The target is a helix-turn-helix DNA binding protein.

Target sequence: MRTPPHVSVKTLRTALKLTLDDVADRIEENTGDRPTRGALSAVESGLRGASVELLAAMEMAFEIEPGSITTTYQPRSTPHASGEEVPA

Starting antibody Fv, numbered sequentially along each chain: VH: QVQLVQSGAEVRKPGASVTVSCKTSGYTFTDHDIVWVRQAPGQGLEWMGVILTENGKSYFAQKFKGRVTLTRDTSTSTVFMELSSLRSDDTAIYYCARNLYDERRKIETDSLDFWGQGTLVTVSS VL: DIVMTQSPLSLPVTPGEAASISCRSSQSGKPVDLGGLVDWYLQKPGQSPQLLIYLASTRFTGVPHRFSGSGSGTEFTLKISRVEAEDVGVYYCMQTLFTPTFGQGTKVEIK

Computed backbone of the complex, before any changes:
């Protein structure tokens, strides 16, 4: 089975006519924390991996279905607020 | 040849306002954002805020929201930082700096590659 | 806000000696993964800060190769392989994941 045609997050963002700043604004509006433009640029370029939380925030900012952004790496996750530990 | 040149030292009384200018040269003004960082005497660096020179929007560290206004004049390639309701603990050197774009990797960064010379603002009764 | 904690805060060195400065990141008292979004700056006496390293390990243009940066998670290190007299000053880390914040500074001086 071949890999289906796909586009980068950067291509999707620019097709939606969103700047990195627009995405950061939407993430802040939705989550209360504003990532920098450089943080978003590094994720788009693949320089750093994204967390599960950041990918979900980006999907919400792009107004696309949860789980639409895929990665070739395992996104990291934040431990739950109830104190439950998440394996490394 | 990238240069950021700031206005001269200022003295103010508590409750006043101050404006520091940052004139840029040697690059296309709207290709880079301008960040303001301050340093109280004998203390460390404190990130204050950024103005996006392309559109004039600004973002601030929580400590400074409501007291700092950033503006720019694209025709003179100049950014202005106004700090209002001054207190004695606002005595500091104020720096402007621009963000770095990594050309090889095509990555925008918030790293500060060129800095102004600093402007001493003294607030005393 | 993300707090950057530098260690040591003071670092006397002999010229030609190696030096190492670390920076740890936390948010609300818990470690936070910065994904390599850390810069290192040097402020020489009486001067504006200057960028040394960005994105954890990338040397800025013109910075001598004796400076190197490493780290990718919650702890970052700046190393100077052989300290020279011109390297004295205060070194700051800065995170750029969220609203940027500096560490407290590490004063490097010749003993």
């Amino acid at each position: 089975m071949r890999t289906p045609p796909h586009v980068s997050v950067k291509t999707l963002r620019t097709a939606l006519k969103l700047t990195l700043d627009d995405v950061a604004d939407r993430i802040e509006e939705n989550t209360g924390d504003r990532p920098t433009r450089g943080a978003l640029s590094a994720v788009e370029s693949g320089l750093r991996g994204a967390s599960v939380e950041l990918l979900a925030a980006m999907e919400m900012a792009f107004e696309i279905e949860p789980g639409s952004i895929t990665t070739t790496y395992q996104p990291r996750s934040t431990p739950h607020a109830s104190g439950e530990e998440v394996p490394a | 040849q990238v240069q950021l040149v700031q206005s001269g030292a200022e003295v103010r009384k508590p409750g006043a306002s101050v404006t520091v200018s940052c004139k840029t040269s040697g690059y296309t003004f709207t290709d880079h954002d301008i960040v303001w960082v301050r340093q109280a005497p004998g203390q460390g660096l404190e990130w204050m805020g950024v103005i996006l020179t392309e559109n004039g929007k600004s973002y601030f560290a929580q400590k400074f929201k409501g007291r700092v206004t950033l503006t720019r004049d694209t025709s003179t390639s100049t950014v202005f930082m106004e700090l209002s309701s001054l207190r004695s603990d606002d005595t500091a050197i104020y720096y402007c700096a621009r963000n770095l774009y990594d050309e090889r990797r095509k990555i925008e960064t918030d790293s500060l590659d060129f800095w102004g010379q600093g402007t001493l603002v003294t607030v005393s009764s | 806000d993300i707090v950057m904690t530098q260690s040591p805060l003071s670092l006397p060195v002999t010229p030609g000696e190696a030096a190492s400065i670390s920076c740890r990141s936390s948010q609300s008292g818990k470690p936070v993964d910065l994904g390599g979004l850390v810069d290192w700056y040097l402020q020489k006496p009486g001067q504006s800060p200057q960028l040394l390293i960005y994105l954890a390990s990338t040397r800025f243009t013109g910075v001598p190769h004796r400076f190197s940066g490493s780290g990718s998670g919650t702890e970052f290190t700046l190393k100077i392989s052989r300290v020279e007299a011109e390297d004295v000053g205060v070194y700051y880390c800065m995170q750029t994941l969220f609203t940027p914040t500096f560490g407290q500074g590490t004063k490097v001086e010749i003993k």

All structures and mutational effects described here come from computation rather than experiment.

## Mutant 1: VH D110H

Predicted engagement of the target wanes sharply with VH D110H. In the starting design, this CDR-H3 aspartate rests against target T36 and hydrogen bonds to both T36 and the backbone of target G38. With histidine, no reliable bound arrangement emerges, which suggests that the site needs a compact hydrogen bond acceptor. The starting design remains the current lead.

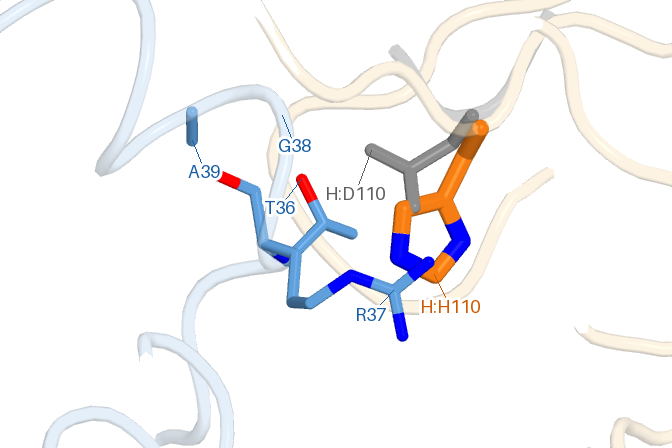
VH D110H, with the old side chain in gray, the new one in orange, and target T36, R37, G38 and A39 in blue. Here and below, any dashes link polar atoms that lie close in one sampled model; only those that persist from model to model count as bonds in the text.

## Mutant 2: VL L37A

Computed affinity following VL L37A turns out lower. The CDR-L1 leucine lies against target A39 and R48, whereas alanine, probably too short to reach, holds no stable contact. The salt bridge from VL D33 to target R76 also disappears, although VH L52 gains contact with target R37. Leucine is retained.

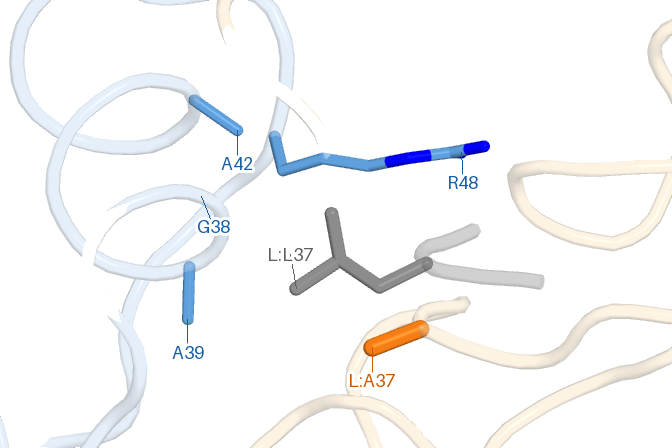
VL L37A beside target G38, A39, A42 and R48.

## Mutant 3: VH E108P and VL Q27K

The computed verdict on VH E108P with VL Q27K is improved binding. In CDR-H3, proline gives up the glutamate's salt bridge to target R37 and its backbone hydrogen bond with target S41, but fits against target L20 and S41. Neighboring VH I107 loses contact with target L47.

In CDR-L1, a glutamine that only grazes target D33 becomes a lysine that forms a salt bridge with it. The new charge pair and a stiffer CDR-H3 could each help, but their effects cannot be separated. Both mutations enter the current lead.

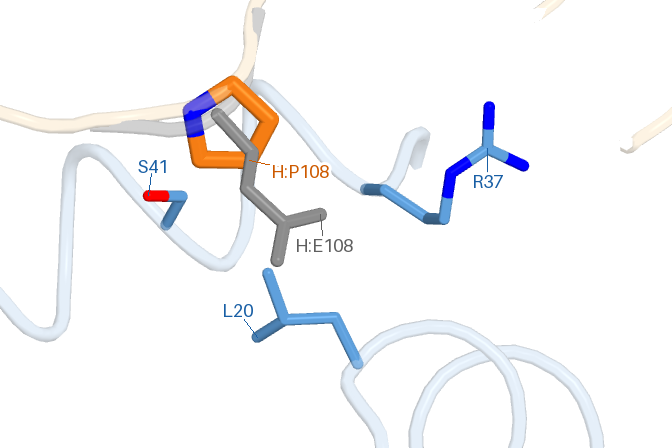
VH E108P with target L20, R37 and S41.

## Mutant 4: VL T96V

VL T96V is predicted to leave binding essentially unchanged. Valine resembles threonine in shape and preserves this CDR-L3 position's backbone hydrogen bond with target T36, so the threonine hydroxyl appears dispensable. VL L55 loses its packing against target L47 at no evident cost. The mutation is not kept.

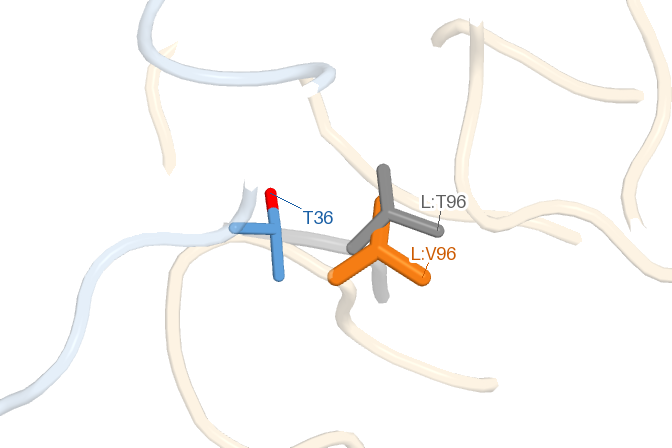
VL T96V next to target T36.

## Mutant 5: VH Y59F and VL L34I

Together, VH Y59F and VL L34I are expected to weaken the complex. Phenylalanine preserves the CDR-H2 tyrosine's packing against target D21 and R34 but, lacking the hydroxyl, loses its hydrogen bonds to target D21, D25 and R34. VL position 34 has no lasting target contact with either side chain. The missing hydroxyl is the likelier cause, though an indirect effect of VL L34I cannot be excluded. Neither mutation is adopted.

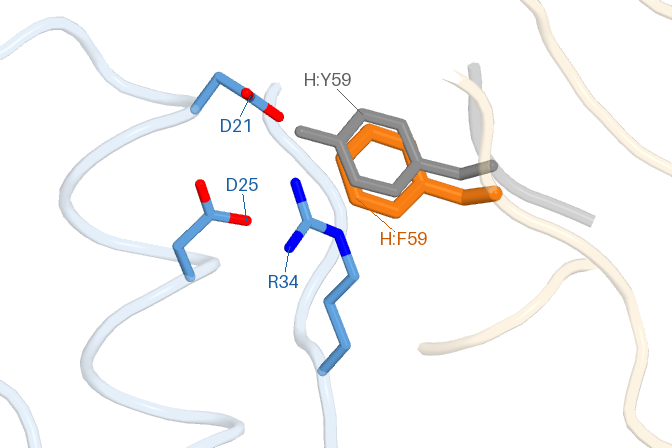
VH Y59F with target D21, D25 and R34.

## Mutant 6: VH L52R

VH L52R is a winner for predicted binding, by a wide margin. Leucine at this CDR-H2 position simply rests against target D21. Arginine forms a salt bridge with that aspartate and lies along target R37. Elsewhere, framework residue VH K65 gains a salt bridge to target E28, while VH Y59 loses its hydrogen bond to target D25.

The arginine does bring positive charge close to target R34 and R37, but the new pairings with acidic residues apparently outweigh any repulsion. This mutant becomes the current lead.

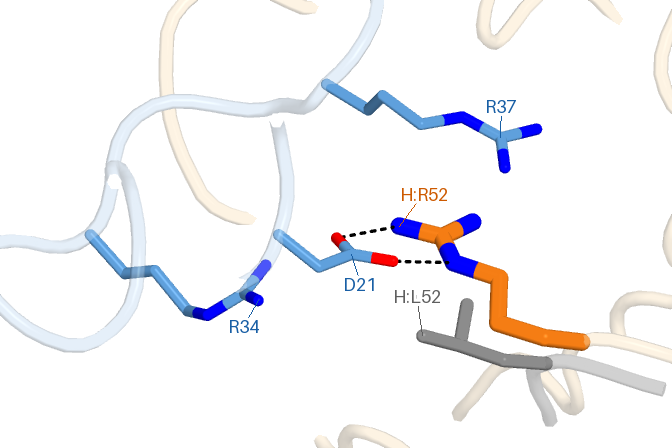
VH L52R among target D21, R34 and R37.

## Mutant 7: VL L97I

Modelled engagement of the target stays much the same with VL L97I. This CDR-L3 residue hydrogen bonds to target T36 backbone to backbone, an interaction that either isomer can supply. Isoleucine adds contact with target R48 without a clear benefit, and the current lead keeps its leucine.

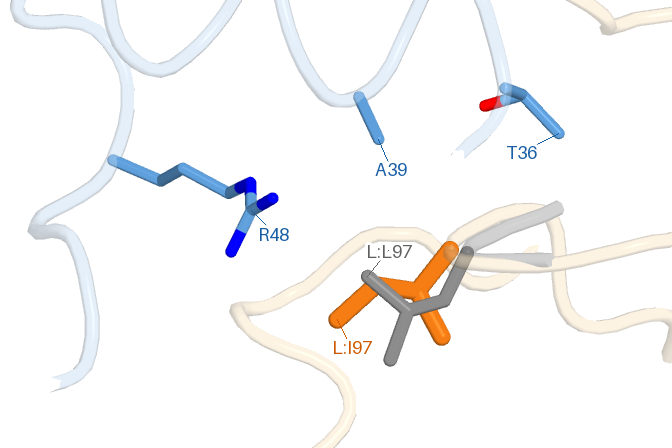
VL L97I with target T36, A39 and R48.

## Mutant 8: VL L37F

Predicted affinity following VL L37F turns out higher. In the current lead, the leucine contacts only target A39, whereas phenylalanine spreads across target A39, A42 and R48. Alanine, leucine and phenylalanine thus form a consistent series: a larger hydrophobic group seems to cover the target's small helical alanines and the nearby arginine more fully. The mutation is carried forward.

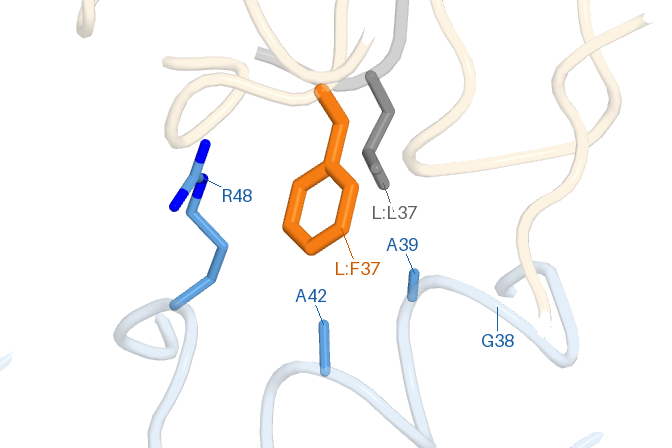
VL L37F beside target G38, A39, A42 and R48.

## Mutant 9: VL G29L and VL T99V

The predicted verdict on VL G29L with VL T99V is largely unchanged binding. Neither glycine nor leucine at position 29, in CDR-L1, engages the target consistently. In CDR-L3, valine maintains the threonine's main-chain hydrogen bond to the backbone of target R34. Since the contacts stay the same, little effect is unsurprising. Both mutations are set aside.

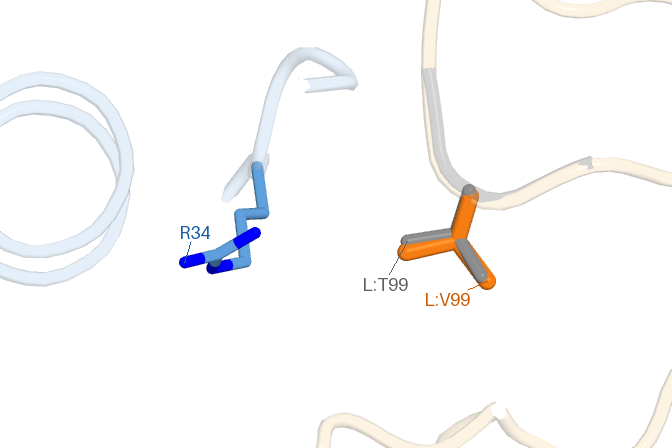
VL T99V next to target R34.

## Mutant 10: VL V32T

VL V32T is predicted to make little difference to binding. The CDR-L1 valine only brushes target P79, and the more polar threonine has no persistent contact. So marginal an interaction probably contributes little, and the current lead stands.

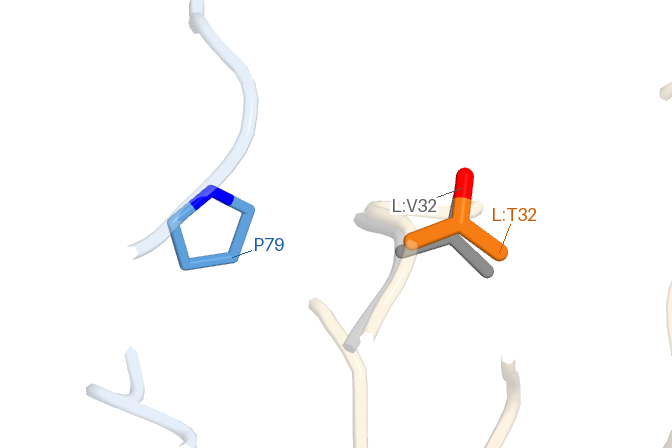
VL V32T with target P79.

## Mutant 11: VH R52K and VL L55R

The combination of VH R52K and VL L55R is expected to weaken the complex greatly. Lysine retains the salt bridge to target D21 but no longer packs against target R37, while remaining near its positive charge. In CDR-L2, the leucine's backbone hydrogen bond with target R48 is lost, and the incoming arginine merely skims target G38, A42 and L47.

A new salt bridge from VH K57 to target D25 and contact between VH P108 and target R37 do not compensate. Poorer packing at VH 52 and a charge facing nonpolar surface at VL 55 are both plausible causes. Neither mutation is kept.

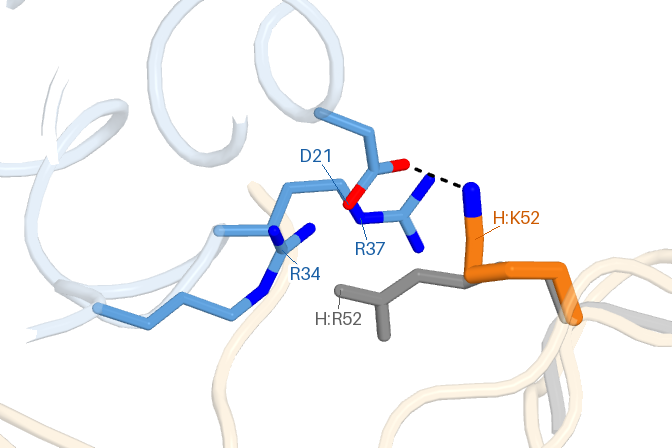
VH R52K among target D21, R34 and R37.

## Mutant 12: VH R52Y and VL P31K

VH R52Y paired with VL P31K comes out a loser for predicted binding. Tyrosine lies against target D21 and R37, but offers D21 a neutral hydrogen bond in place of a salt bridge. In CDR-L1, lysine trades the proline's contact with target P79 for packing and a salt bridge with target E84. The cost may come from the lost charge at VH 52, from loosening CDR-L1, or from both. The current lead is unchanged.

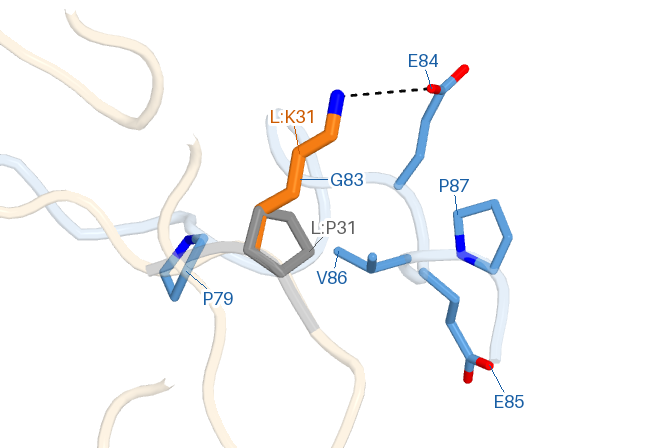
VL P31K with target P79 and the stretch from G83 to P87.

## Mutant 13: VL V32A

Computed engagement of the target holds about level with VL V32A. As with threonine, the glancing contact with target P79 fades, which supports the inference that this valine adds little to the interface. The mutation is not adopted.

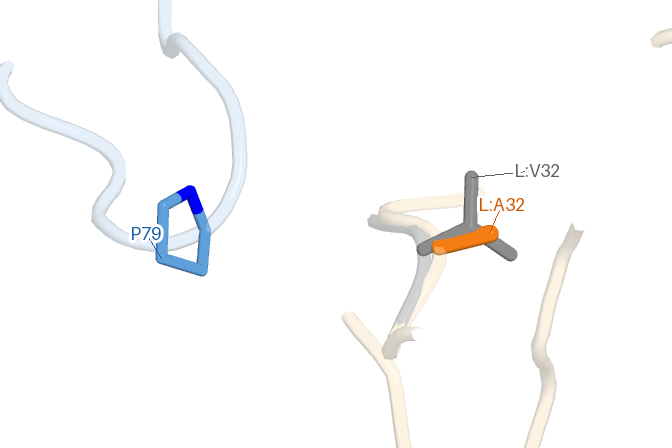
VL V32A with target P79.

## Mutant 14: VL S28Q

Modelled affinity following VL S28Q turns out about the same. The CDR-L1 serine has no stable partner on the target, and the longer glutamine finds none either. Serine stays.

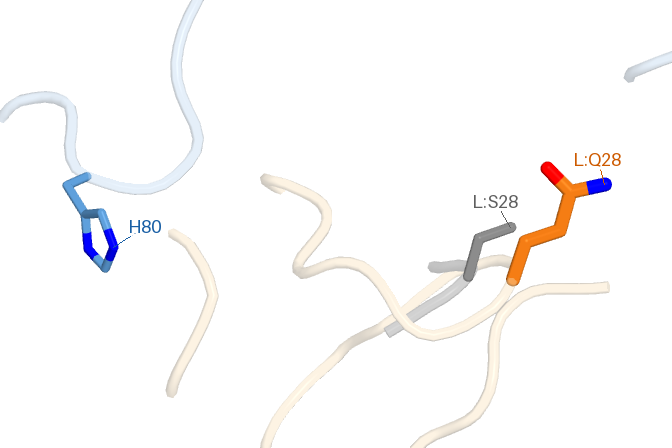
VL S28Q with target H80.

## Mutant 15: VL K30R

The computed verdict on VL K30R is essentially unchanged binding. The exchange conserves a positive charge in CDR-L1, and neither side chain settles against the target. The current lead keeps its lysine.

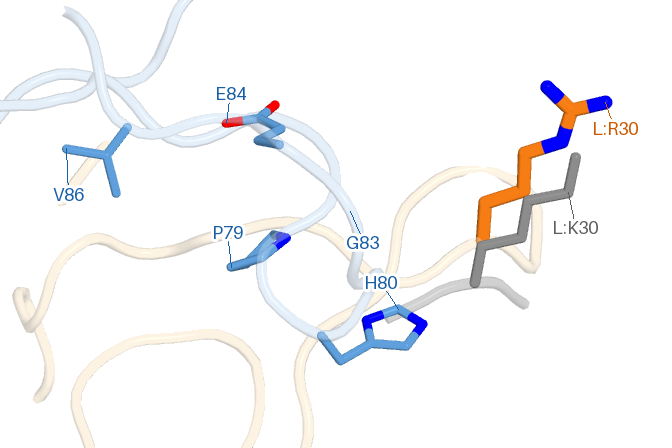
VL K30R with target P79, H80, G83, E84 and V86.

## The final design and the target's preferences

The best design carries VH L52R, VH E108P, VL Q27K and VL L37F. Its interface is modelled with confidence, and it is predicted to bind far better than the starting Fv.

Final sequence: VH: QVQLVQSGAEVRKPGASVTVSCKTSGYTFTDHDIVWVRQAPGQGLEWMGVIRTENGKSYFAQKFKGRVTLTRDTSTSTVFMELSSLRSDDTAIYYCARNLYDERRKIPTDSLDFWGQGTLVTVSS VL: DIVMTQSPLSLPVTPGEAASISCRSSKSGKPVDLGGFVDWYLQKPGQSPQLLIYLASTRFTGVPHRFSGSGSGTEFTLKISRVEAEDVGVYYCMQTLFTPTFGQGTKVEIK

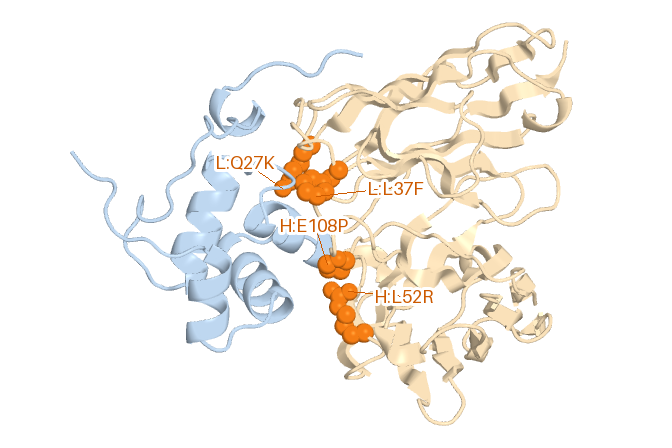
The final complex, with the target in pale blue, the binder in pale orange and the mutated side chains as orange spheres.

The predictions favor a binder that matches this target's mixed charges locally. Arginine at VH 52, facing target D21, gives the clearest gain. VH K65 and VL K27 pair with target E28 and D33, respectively, although the benefit of VL K27 is seen only together with VH P108. The aspartates VH D33 and VL D33 meet target R37 and R76, respectively.

Around target T36 and G38, the predictions favor a small acceptor, aspartate, at VH 110. The CDR-L3 backbone holds target R34 and T36 and tolerates conservative changes at VL 96, 97 and 99. A large aromatic side chain suits VL 37, over target A39, A42 and R48. Tyrosine is the safer choice at VH 59, though only its packing persists in the final model.

The substitutions tried at VL 28, 29, 30 and 32 offer little. The predictions argue against histidine at VH 110 and alanine at VL 37 and, with the caution due to paired mutations, against replacing VH R52 or placing arginine at VL 55.